Scientist: The target is a transcription elongation factor from the TACK group, and the sequence may be only one domain of it.
Target: MGRKKRRRTFALKRVKRQSSMFRCPSCQHTSIVIDIDRKAGIARISCINCGLKRTIEVGEEEEQVDVYARFYDSFTEGT
Starting antibody Fv, heavy chain (H:) and light chain (L:): VH: QVQLQQSGSELVRPGASVKLSCKASGYTFTSHNIHWVKQRPGQGLEWIGTINPRTGDAYYDEKFKNKATLTVDTSSSTAFMQLSSLTSEDSAVYFCTRNGKVNGIVTFFAYWGQGTLVTVSA VL: QAVVTQESALTTSPGETVTLTCRSSTGAVTEGHFVNWVQEKPDHFFTGLIGDTDIRVPGVPARFSGSLIGHKAALTITGAQTEDESVYFCALSHSDRLVFGGGTKLTVL

Structure prediction before any mutation:
Amino acid sequence: MGRKKRRRTFALKRVKRQSSMFRCPSCQHTSIVIDIDRKAGIARISCINCGLKRTIEVGEEEEQVDVYARFYDSFTEGT
Amino acid sequence: QVQLQQSGSELVRPGASVKLSCKASGYTFTSHNIHWVKQRPGQGLEWIGTINPRTGDAYYDEKFKNKATLTVDTSSSTAFMQLSSLTSEDSAVYFCTRNGKVNGIVTFFAYWGQGTLVTVSA
Amino acid sequence: QAVVTQESALTTSPGETVTLTCRSSTGAVTEGHFVNWVQEKPDHFFTGLIGDTDIRVPGVPARFSGSLIGHKAALTITGAQTEDESVYFCALSHSDRLVFGGGTKLTVL
Repeated sequence: MGRKKRRRTFALKRVKRQSSMFRCPSCQHTSIVIDIDRKAGIARISCINCGLKRTIEVGEEEEQVDVYARFYDSFTEGT
Repeated sequence: QVQLQQSGSELVRPGASVKLSCKASGYTFTSHNIHWVKQRPGQGLEWIGTINPRTGDAYYDEKFKNKATLTVDTSSSTAFMQLSSLTSEDSAVYFCTRNGKVNGIVTFFAYWGQGTLVTVSA
Repeated sequence: QAVVTQESALTTSPGETVTLTCRSSTGAVTEGHFVNWVQEKPDHFFTGLIGDTDIRVPGVPARFSGSLIGHKAALTITGAQTEDESVYFCALSHSDRLVFGGGTKLTVL
């Protein structure tokens, strides 16, 4: 699908309003991006600076700040 | 050692309901999601749904959202699936299966119960 | 709505390298699909092998590896052994559904 009008319609439906990045506990840059897939019950956590990757199981009511807090706690505990 | 011990086989009549259990041991029950999977002879595997035992949230495939109800009892470390309004199409082996986690990465379907045979017969 | 397709059967010999594939009807398989591989041995004995594309479940032999190749997911067994004769399922997570492939029967002769 390379036609401009179809690609633009597709892109408009995929625009995300991502408002925040978080401090990476590994490299200390504000570069953590959190992508929550609520129906799969999982979040992907990635650092766009150092490449750290994690995934975490999430509840329906958890927001990015809640995910970040649990990720941070689990990362600093070393498990 | 992670174990998921499922309840014994069921012989039930059309229109009835059945509640299957999956007792977990060898880990902290609330730390990992549990899926339920259906296997009919010659039909491969179908994902029914997933429950987060920490929050109680359940997620269902559209095909099963009016057939299956997933619950947990954290005090007994047991997950349950209730199947309602049974028909011959519900005759299958049903599995519970737990996610794993390796170096902070969730893996789906890592550990499996032995399966429960449900036979729906008039 | 995705249909997940696997080879129905493959035959290999001990010591050979064999690759099983997993294709989606909706397009290329990506890391966002959380590809998982499961082994079924006789009498409904299931074990997880690979999750999130390439992560081995603890206890799985190193000869099993996962990857994305040519818009498909792949399970590679490097140096197949006779006990690897099994049915192998892949599963994809996309659009909030977990969808299994039809399974590949691997024969090791």
Every structure here is computed, and every verdict on binding comes from a predicted interface score, not a measurement.

Scientist: Numbering runs sequentially along each chain. The first mutant joins two changes, H:Asp57 to Ser and H:Phe108 to Glu. H:Asp57, in CDR-H2, hydrogen-bonds to the backbone of target Glu60 and lies against that residue, despite their like charges. H:Phe108, in CDR-H3, rests on target Ile42. Statement: this pair would impair recognition of the target. True?

Colleague: True; recognition is predicted to be impaired, and by a large margin. The starting design stays the baseline. The modelled complex is too uncertain to read new contacts. A charged Glu is probably a poor replacement for an aromatic ring against Ile42, but the pair can't be split here.

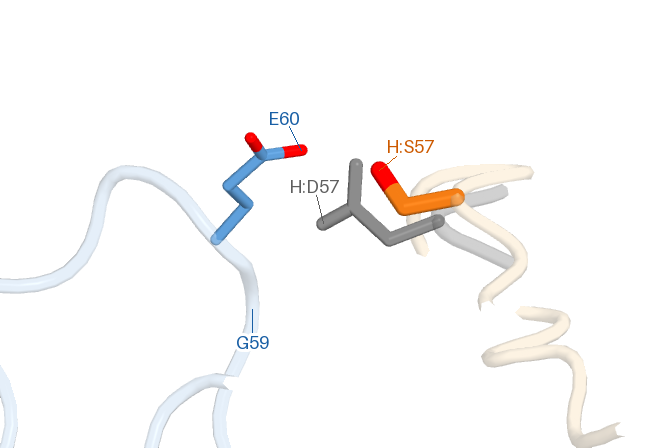
H:Asp57 to Ser near target Gly59 and Glu60, with the old side chain gray, the new one orange and the target blue; the mutant is laid onto the earlier design's pose. Here and below, any dashes link polar atoms that lie close in one sampled model; the discussion ignores those that don't recur across predictions.

Scientist: Next, L:Asp52 to Trp in CDR-L2. The Asp forms a salt bridge with target Arg44. Could this weaken the interaction with the target?

Colleague: Yes, it likely weakens it, so the baseline is unchanged. In the model, Trp lies against target Arg44, Lys53 and Thr55, while L:Glu31 loses its backbone hydrogen bond to Arg44. The likely reason is charge: Trp adds surface but can't replace the salt bridge.

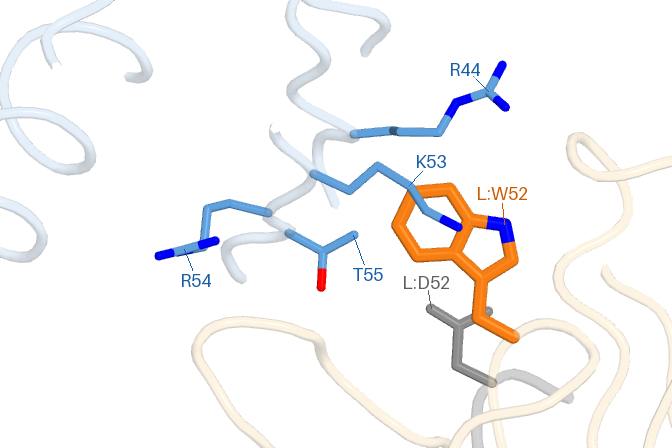
L:Asp52 to Trp, with target Arg44, Lys53, Arg54 and Thr55.

Scientist: H:Tyr59 to Phe, in CDR-H2, removes just a hydroxyl. The Tyr hydrogen-bonds to the backbone of target Val58. Does the mutant retain, exceed or fall short of the baseline's binding?

Colleague: It retains it, by prediction, and with no improvement the baseline stays. Phe loses that hydrogen bond but rests against target Arg38 and Glu60. The ring may matter more than the hydroxyl.

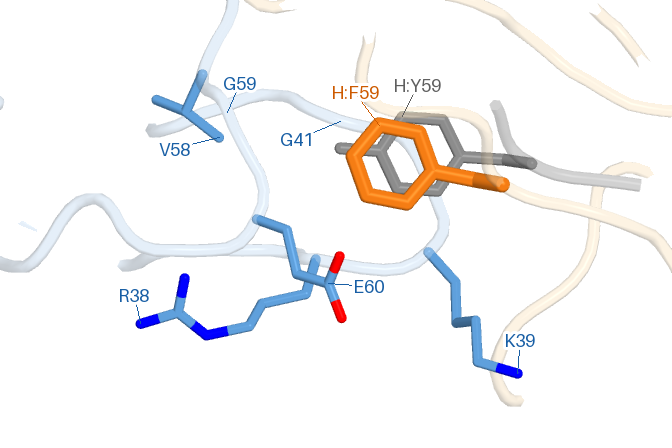
H:Tyr59 to Phe, with target Arg38, Lys39, Gly41, Val58, Gly59 and Glu60.

Scientist: Now H:Asp57 to Ser by itself, on the same baseline, where the Asp bonds to the backbone of target Glu60 and touches its side. Gain, loss or no change?

Colleague: A predicted loss, so the change is dropped. Ser still hydrogen-bonds to the Glu60 backbone, and the like-charge clash is gone, so simple electrostatics doesn't explain the result. The smaller side chain gives up the packing on Glu60, which may be part of it.

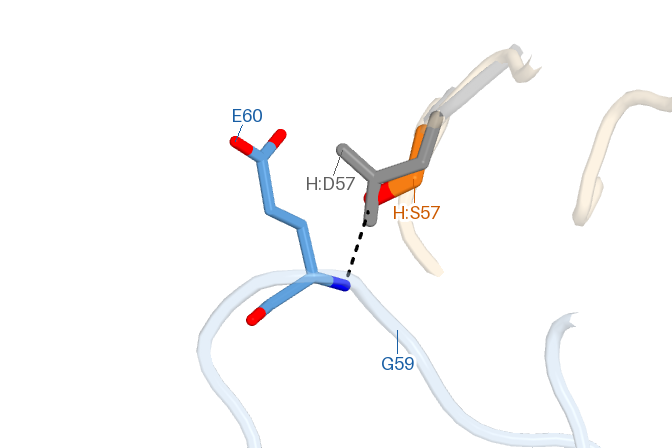
H:Asp57 to Ser, with target Gly59 and Glu60.

Scientist: H:Gly104 to Arg, in CDR-H3. The Gly pairs backbone to backbone with target Thr55. Briefly: this change and binding?

Colleague: It's predicted to impair it, and the baseline holds. The backbone pairing survives, and Arg even adds hydrogen bonds to the backbones of target Gly78 and Thr79. But it also sits close to target Arg54, and that repulsion between positive charges is a plausible cost.

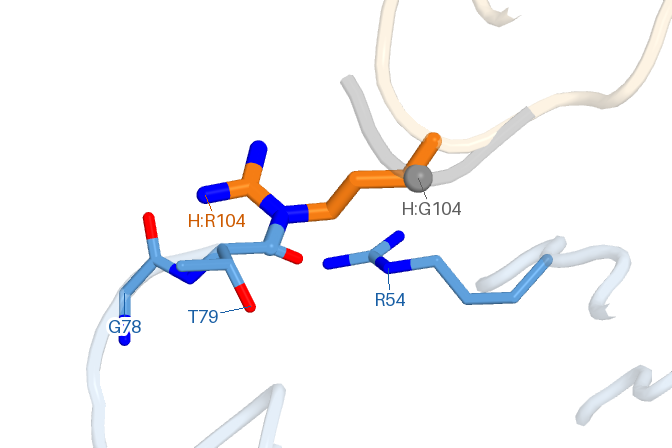
H:Gly104 to Arg, with target Arg54, Gly78 and Thr79.

Scientist: Two light-chain changes together: L:Phe34 to Tyr in CDR-L1 and L:Val57 to Ile in CDR-L2. L:Phe34 rests on target Ile42 and Arg44; L:Val57 has no steady contact with the target. Statement: they would impair recognition. True?

Colleague: Not true; recognition is predicted to improve, and this mutant becomes the baseline. Tyr keeps both contacts and adds a hydrogen bond to Arg44, while Ile still touches nothing steadily. An aromatic ring with a polar group suits a greasy residue beside a charged one, though the pair was never separated.

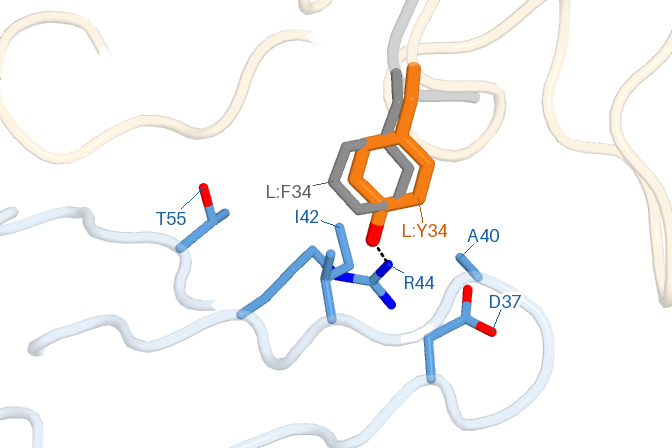
L:Phe34 to Tyr, with target Asp37, Ala40, Ile42, Arg44 and Thr55.

Scientist: On that new baseline, L:Val35 to Ala, in CDR-L1. The Val has no steady target contact. Could this weaken the interaction?

Colleague: Unlikely; it's predicted to strengthen it, so Ala35 is carried forward. Ala doesn't touch the target either, and H:Asp57 even loses its packing on target Glu60. The contacts don't explain this gain.

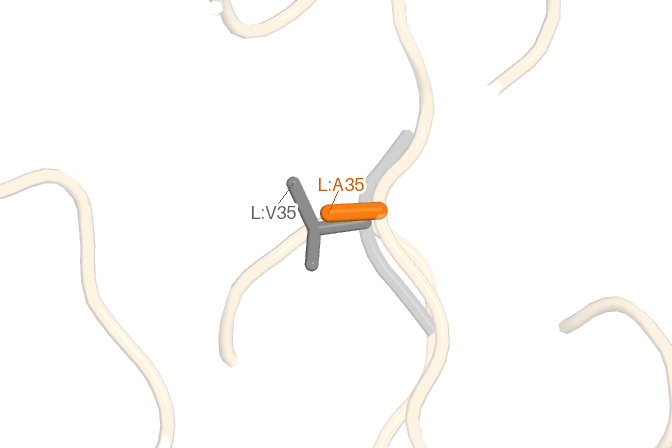
L:Val35 to Ala, with no target residue close enough to be drawn.

Scientist: H:Arg54 to Glu in CDR-H2, with H:Phe108 to Met in CDR-H3. H:Arg54 has a salt bridge with target Glu62, bonds to the backbone of Glu57 and lies on Arg70 despite the like charge. H:Phe108 rests on Ile42. Does the mutant retain, exceed or fall short of the baseline's binding?

Colleague: It falls far short in the predictions, and the baseline stays. No trustworthy arrangement emerges, so there are no new contacts to cite. Glu would bring a negative charge toward Glu62 in place of the salt bridge, a likely problem, but the share due to Met is unknown.

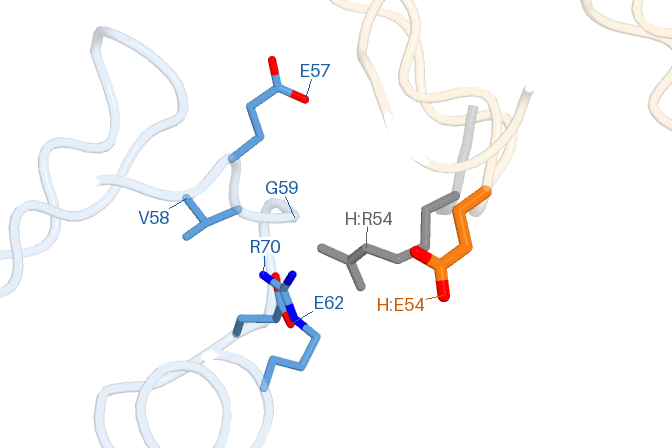
H:Arg54 to Glu, laid onto the earlier design's pose, with target Glu57, Val58, Gly59, Glu62 and Arg70.

Scientist: H:Thr107 to Val in CDR-H3, with L:Ser93 to Asn in CDR-L3. The Thr has no steady target contact, and the Ser only grazes target Ala40. Gain, loss or no change?

Colleague: No real change is predicted, so neither is kept. Asn settles more firmly on Ala40, Val stays out of contact, and H:Val106 picks up target Ile42. Those modest additions apparently don't shift the balance.

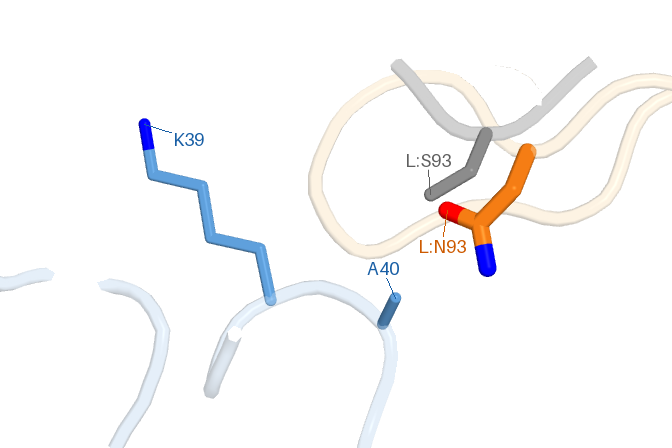
L:Ser93 to Asn, with target Lys39 and Ala40.

Scientist: H:Gly104 to Asp, with L:Ser93 to Glu. The Gly pairs through its backbone with target Thr55; the Ser skims Ala40. Briefly: these changes and binding?

Colleague: They're predicted to impair it severely, and the baseline remains. Yet each acid gains a salt bridge, Asp104 with target Arg54 and Glu93 with target Arg44. Against that, Glu93 sits near target Asp37, H:Arg54 comes off Arg70, and H:Val106 loses its backbone bond to Thr55 and its packing on Ile56. Those losses may outweigh the new charge pairs.

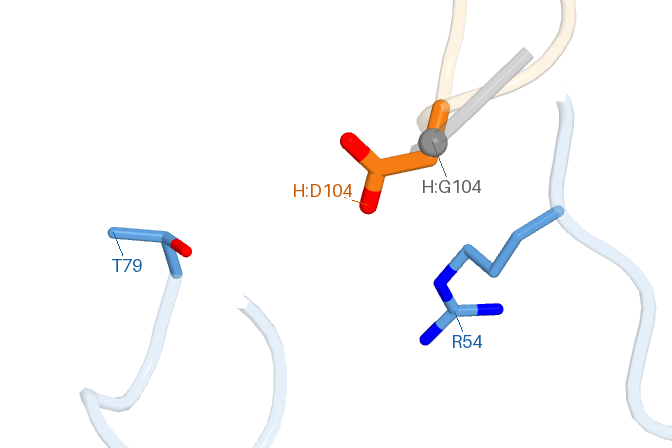
H:Gly104 to Asp, with target Arg54 and Thr79.

Scientist: Two CDR-H3 changes: H:Lys101 to Ile and H:Ile105 to Ala. The Lys hydrogen-bonds to the backbone of target Thr55, and the Ile rests on target Arg54. Statement: they would impair recognition. True?

Colleague: True; a large predicted impairment, so the baseline stands. The model gives no dependable placement. Ile can't make the Lys side chain's hydrogen bond, and Ala offers less surface than Ile; either or both could be responsible.

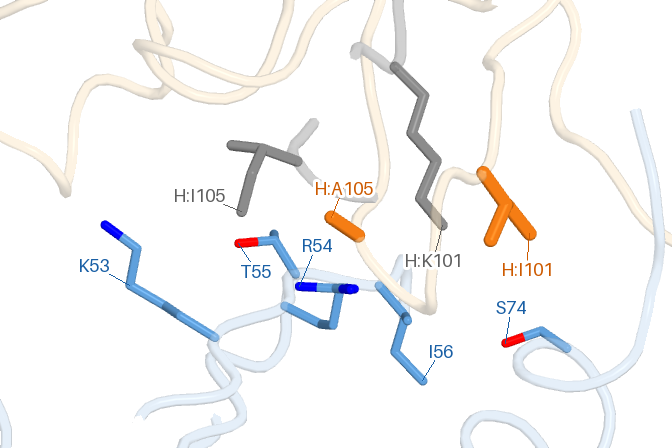
H:Lys101 to Ile and H:Ile105 to Ala, with target Lys53, Arg54, Thr55, Ile56 and Ser74.

Scientist: H:Tyr59 to Val. In this baseline the Tyr lightly brushes target Val58, Gly59 and Glu60. Could this weaken the interaction?

Colleague: Yes, it likely does, and the baseline keeps its Tyr. Val reaches nothing steadily, although H:Asn52, H:Asp57 and H:Val106 each gain a contact. Since Phe held level here earlier, the missing aromatic ring is the likelier cause.

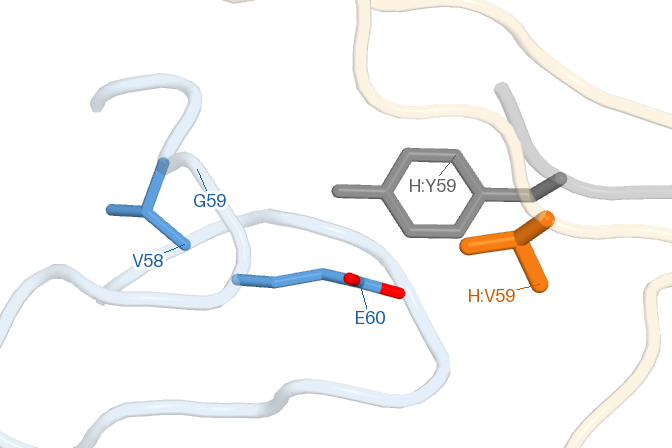
H:Tyr59 to Val, with target Val58, Gly59 and Glu60.

Scientist: H:Phe108 to Ser, alone. The Phe rests on target Ile42. Does the mutant retain, exceed or fall short of the baseline's binding?

Colleague: It falls far short, by prediction, and Phe stays in the baseline. The modelled pose is again unreliable. A small polar Ser probably can't replace the greasy contact with Ile42, and this time no second change shares the blame.

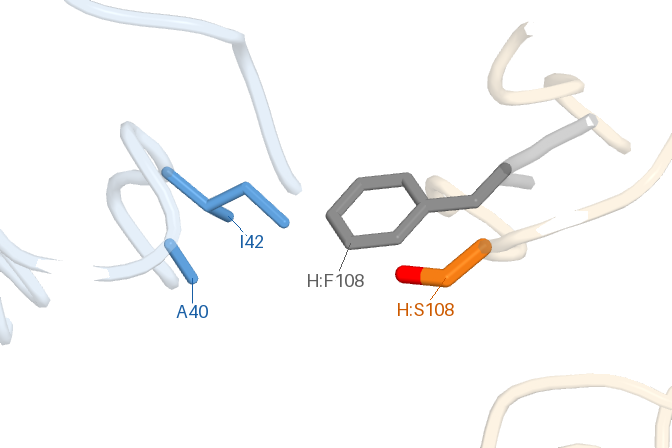
H:Phe108 to Ser, with target Ala40 and Ile42.

Scientist: L:Glu31 to Asp in CDR-L1, with L:Asp96 to Thr in CDR-L3. The Glu grazes target Arg44 and the Asp grazes Lys39. Gain, loss or no change?

Colleague: No real change is predicted, and the baseline isn't replaced. Both new residues make the same slight touches. Asp keeps the negative charge near Arg44, and the charge lost at 96 had little contact to begin with.

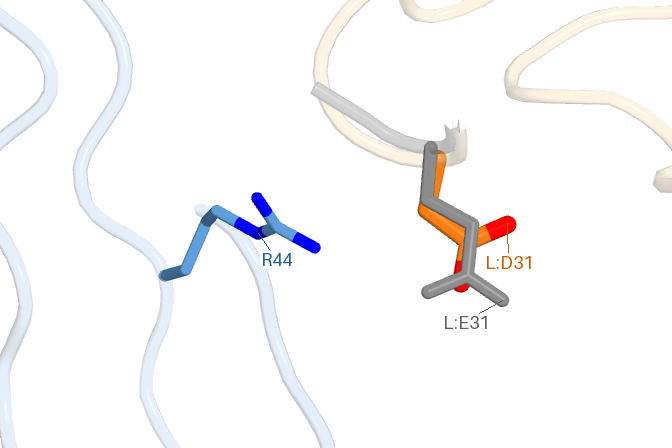
L:Glu31 to Asp, with target Arg44.

Scientist: L:Ser93 to Asn again, now with L:Leu98 to Trp, both in CDR-L3. The Ser grazes target Ala40; the Leu has no steady target contact. Briefly: these changes and binding?

Colleague: They're predicted to improve it, and both enter the baseline. Asn93 now hydrogen-bonds to target Lys39, both side chain and backbone, and lies against Lys39 and Ala40. Trp98 touches nothing steadily. Asn93 brought no gain alongside H:Thr107 to Val, so Trp98 may help indirectly, but neither change is isolated.

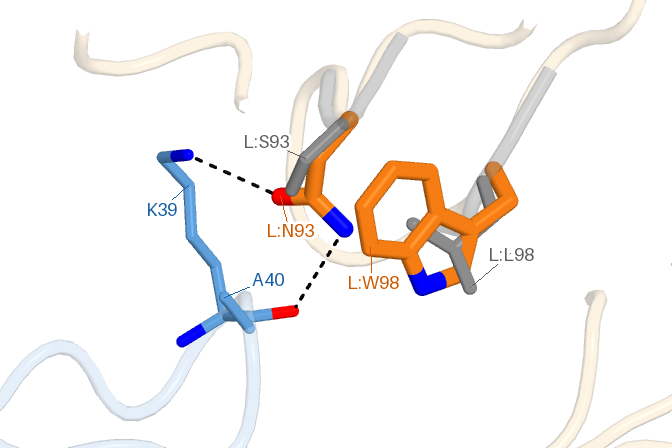
L:Ser93 to Asn and L:Leu98 to Trp, with target Lys39 and Ala40 and the old binder laid onto the new pose.

Scientist: Which design stands at the end?

Colleague: The one carrying L:Tyr34, L:Ala35, L:Ile57, L:Asn93 and L:Trp98, with the heavy chain untouched. It's predicted to bind far better than the start.
Final design, H: and L: chains: VH: QVQLQQSGSELVRPGASVKLSCKASGYTFTSHNIHWVKQRPGQGLEWIGTINPRTGDAYYDEKFKNKATLTVDTSSSTAFMQLSSLTSEDSAVYFCTRNGKVNGIVTFFAYWGQGTLVTVSA VL: QAVVTQESALTTSPGETVTLTCRSSTGAVTEGHYANWVQEKPDHFFTGLIGDTDIRIPGVPARFSGSLIGHKAALTITGAQTEDESVYFCALNHSDRWVFGGGTKLTVL

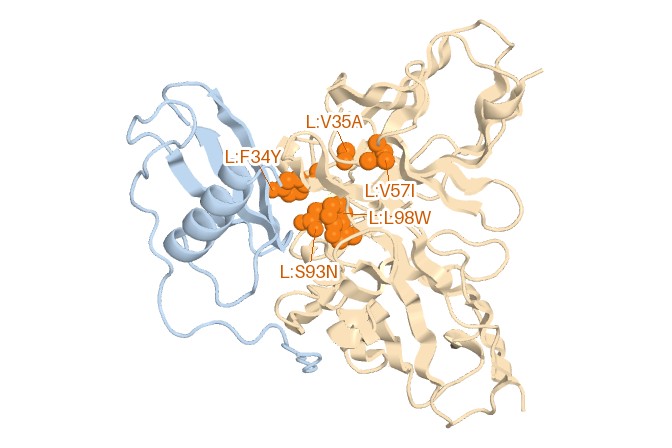
The whole final complex, target pale blue and binder pale orange, with the side chains that differ from the start as orange spheres.

Scientist: So what does this target want from a binder?

Colleague: The predictions favor a greasy aromatic at H:108 against target Ile42; Ser there fails badly alone, and Glu and Met fail in pairs. They favor an aromatic at H:59, Tyr or Phe, and Asp at H:57, where Ser falls short. H:Gly104 is best left alone: Arg loses, and Asp loses in company.

Scientist: And the charged patches?

Colleague: Target Arg44 favors an acid at L:52 over Trp, and probably Tyr at L:34. Target Glu62 seems to want H:Arg54, and H:Lys101 and H:Ile105 look worth keeping, though those rest on paired changes. Asn at L:93 suits Lys39 and Ala40 when Trp98 is present. Avoid placing positive charge beside target Arg54, and don't count contacts alone: several losing mutants gain them.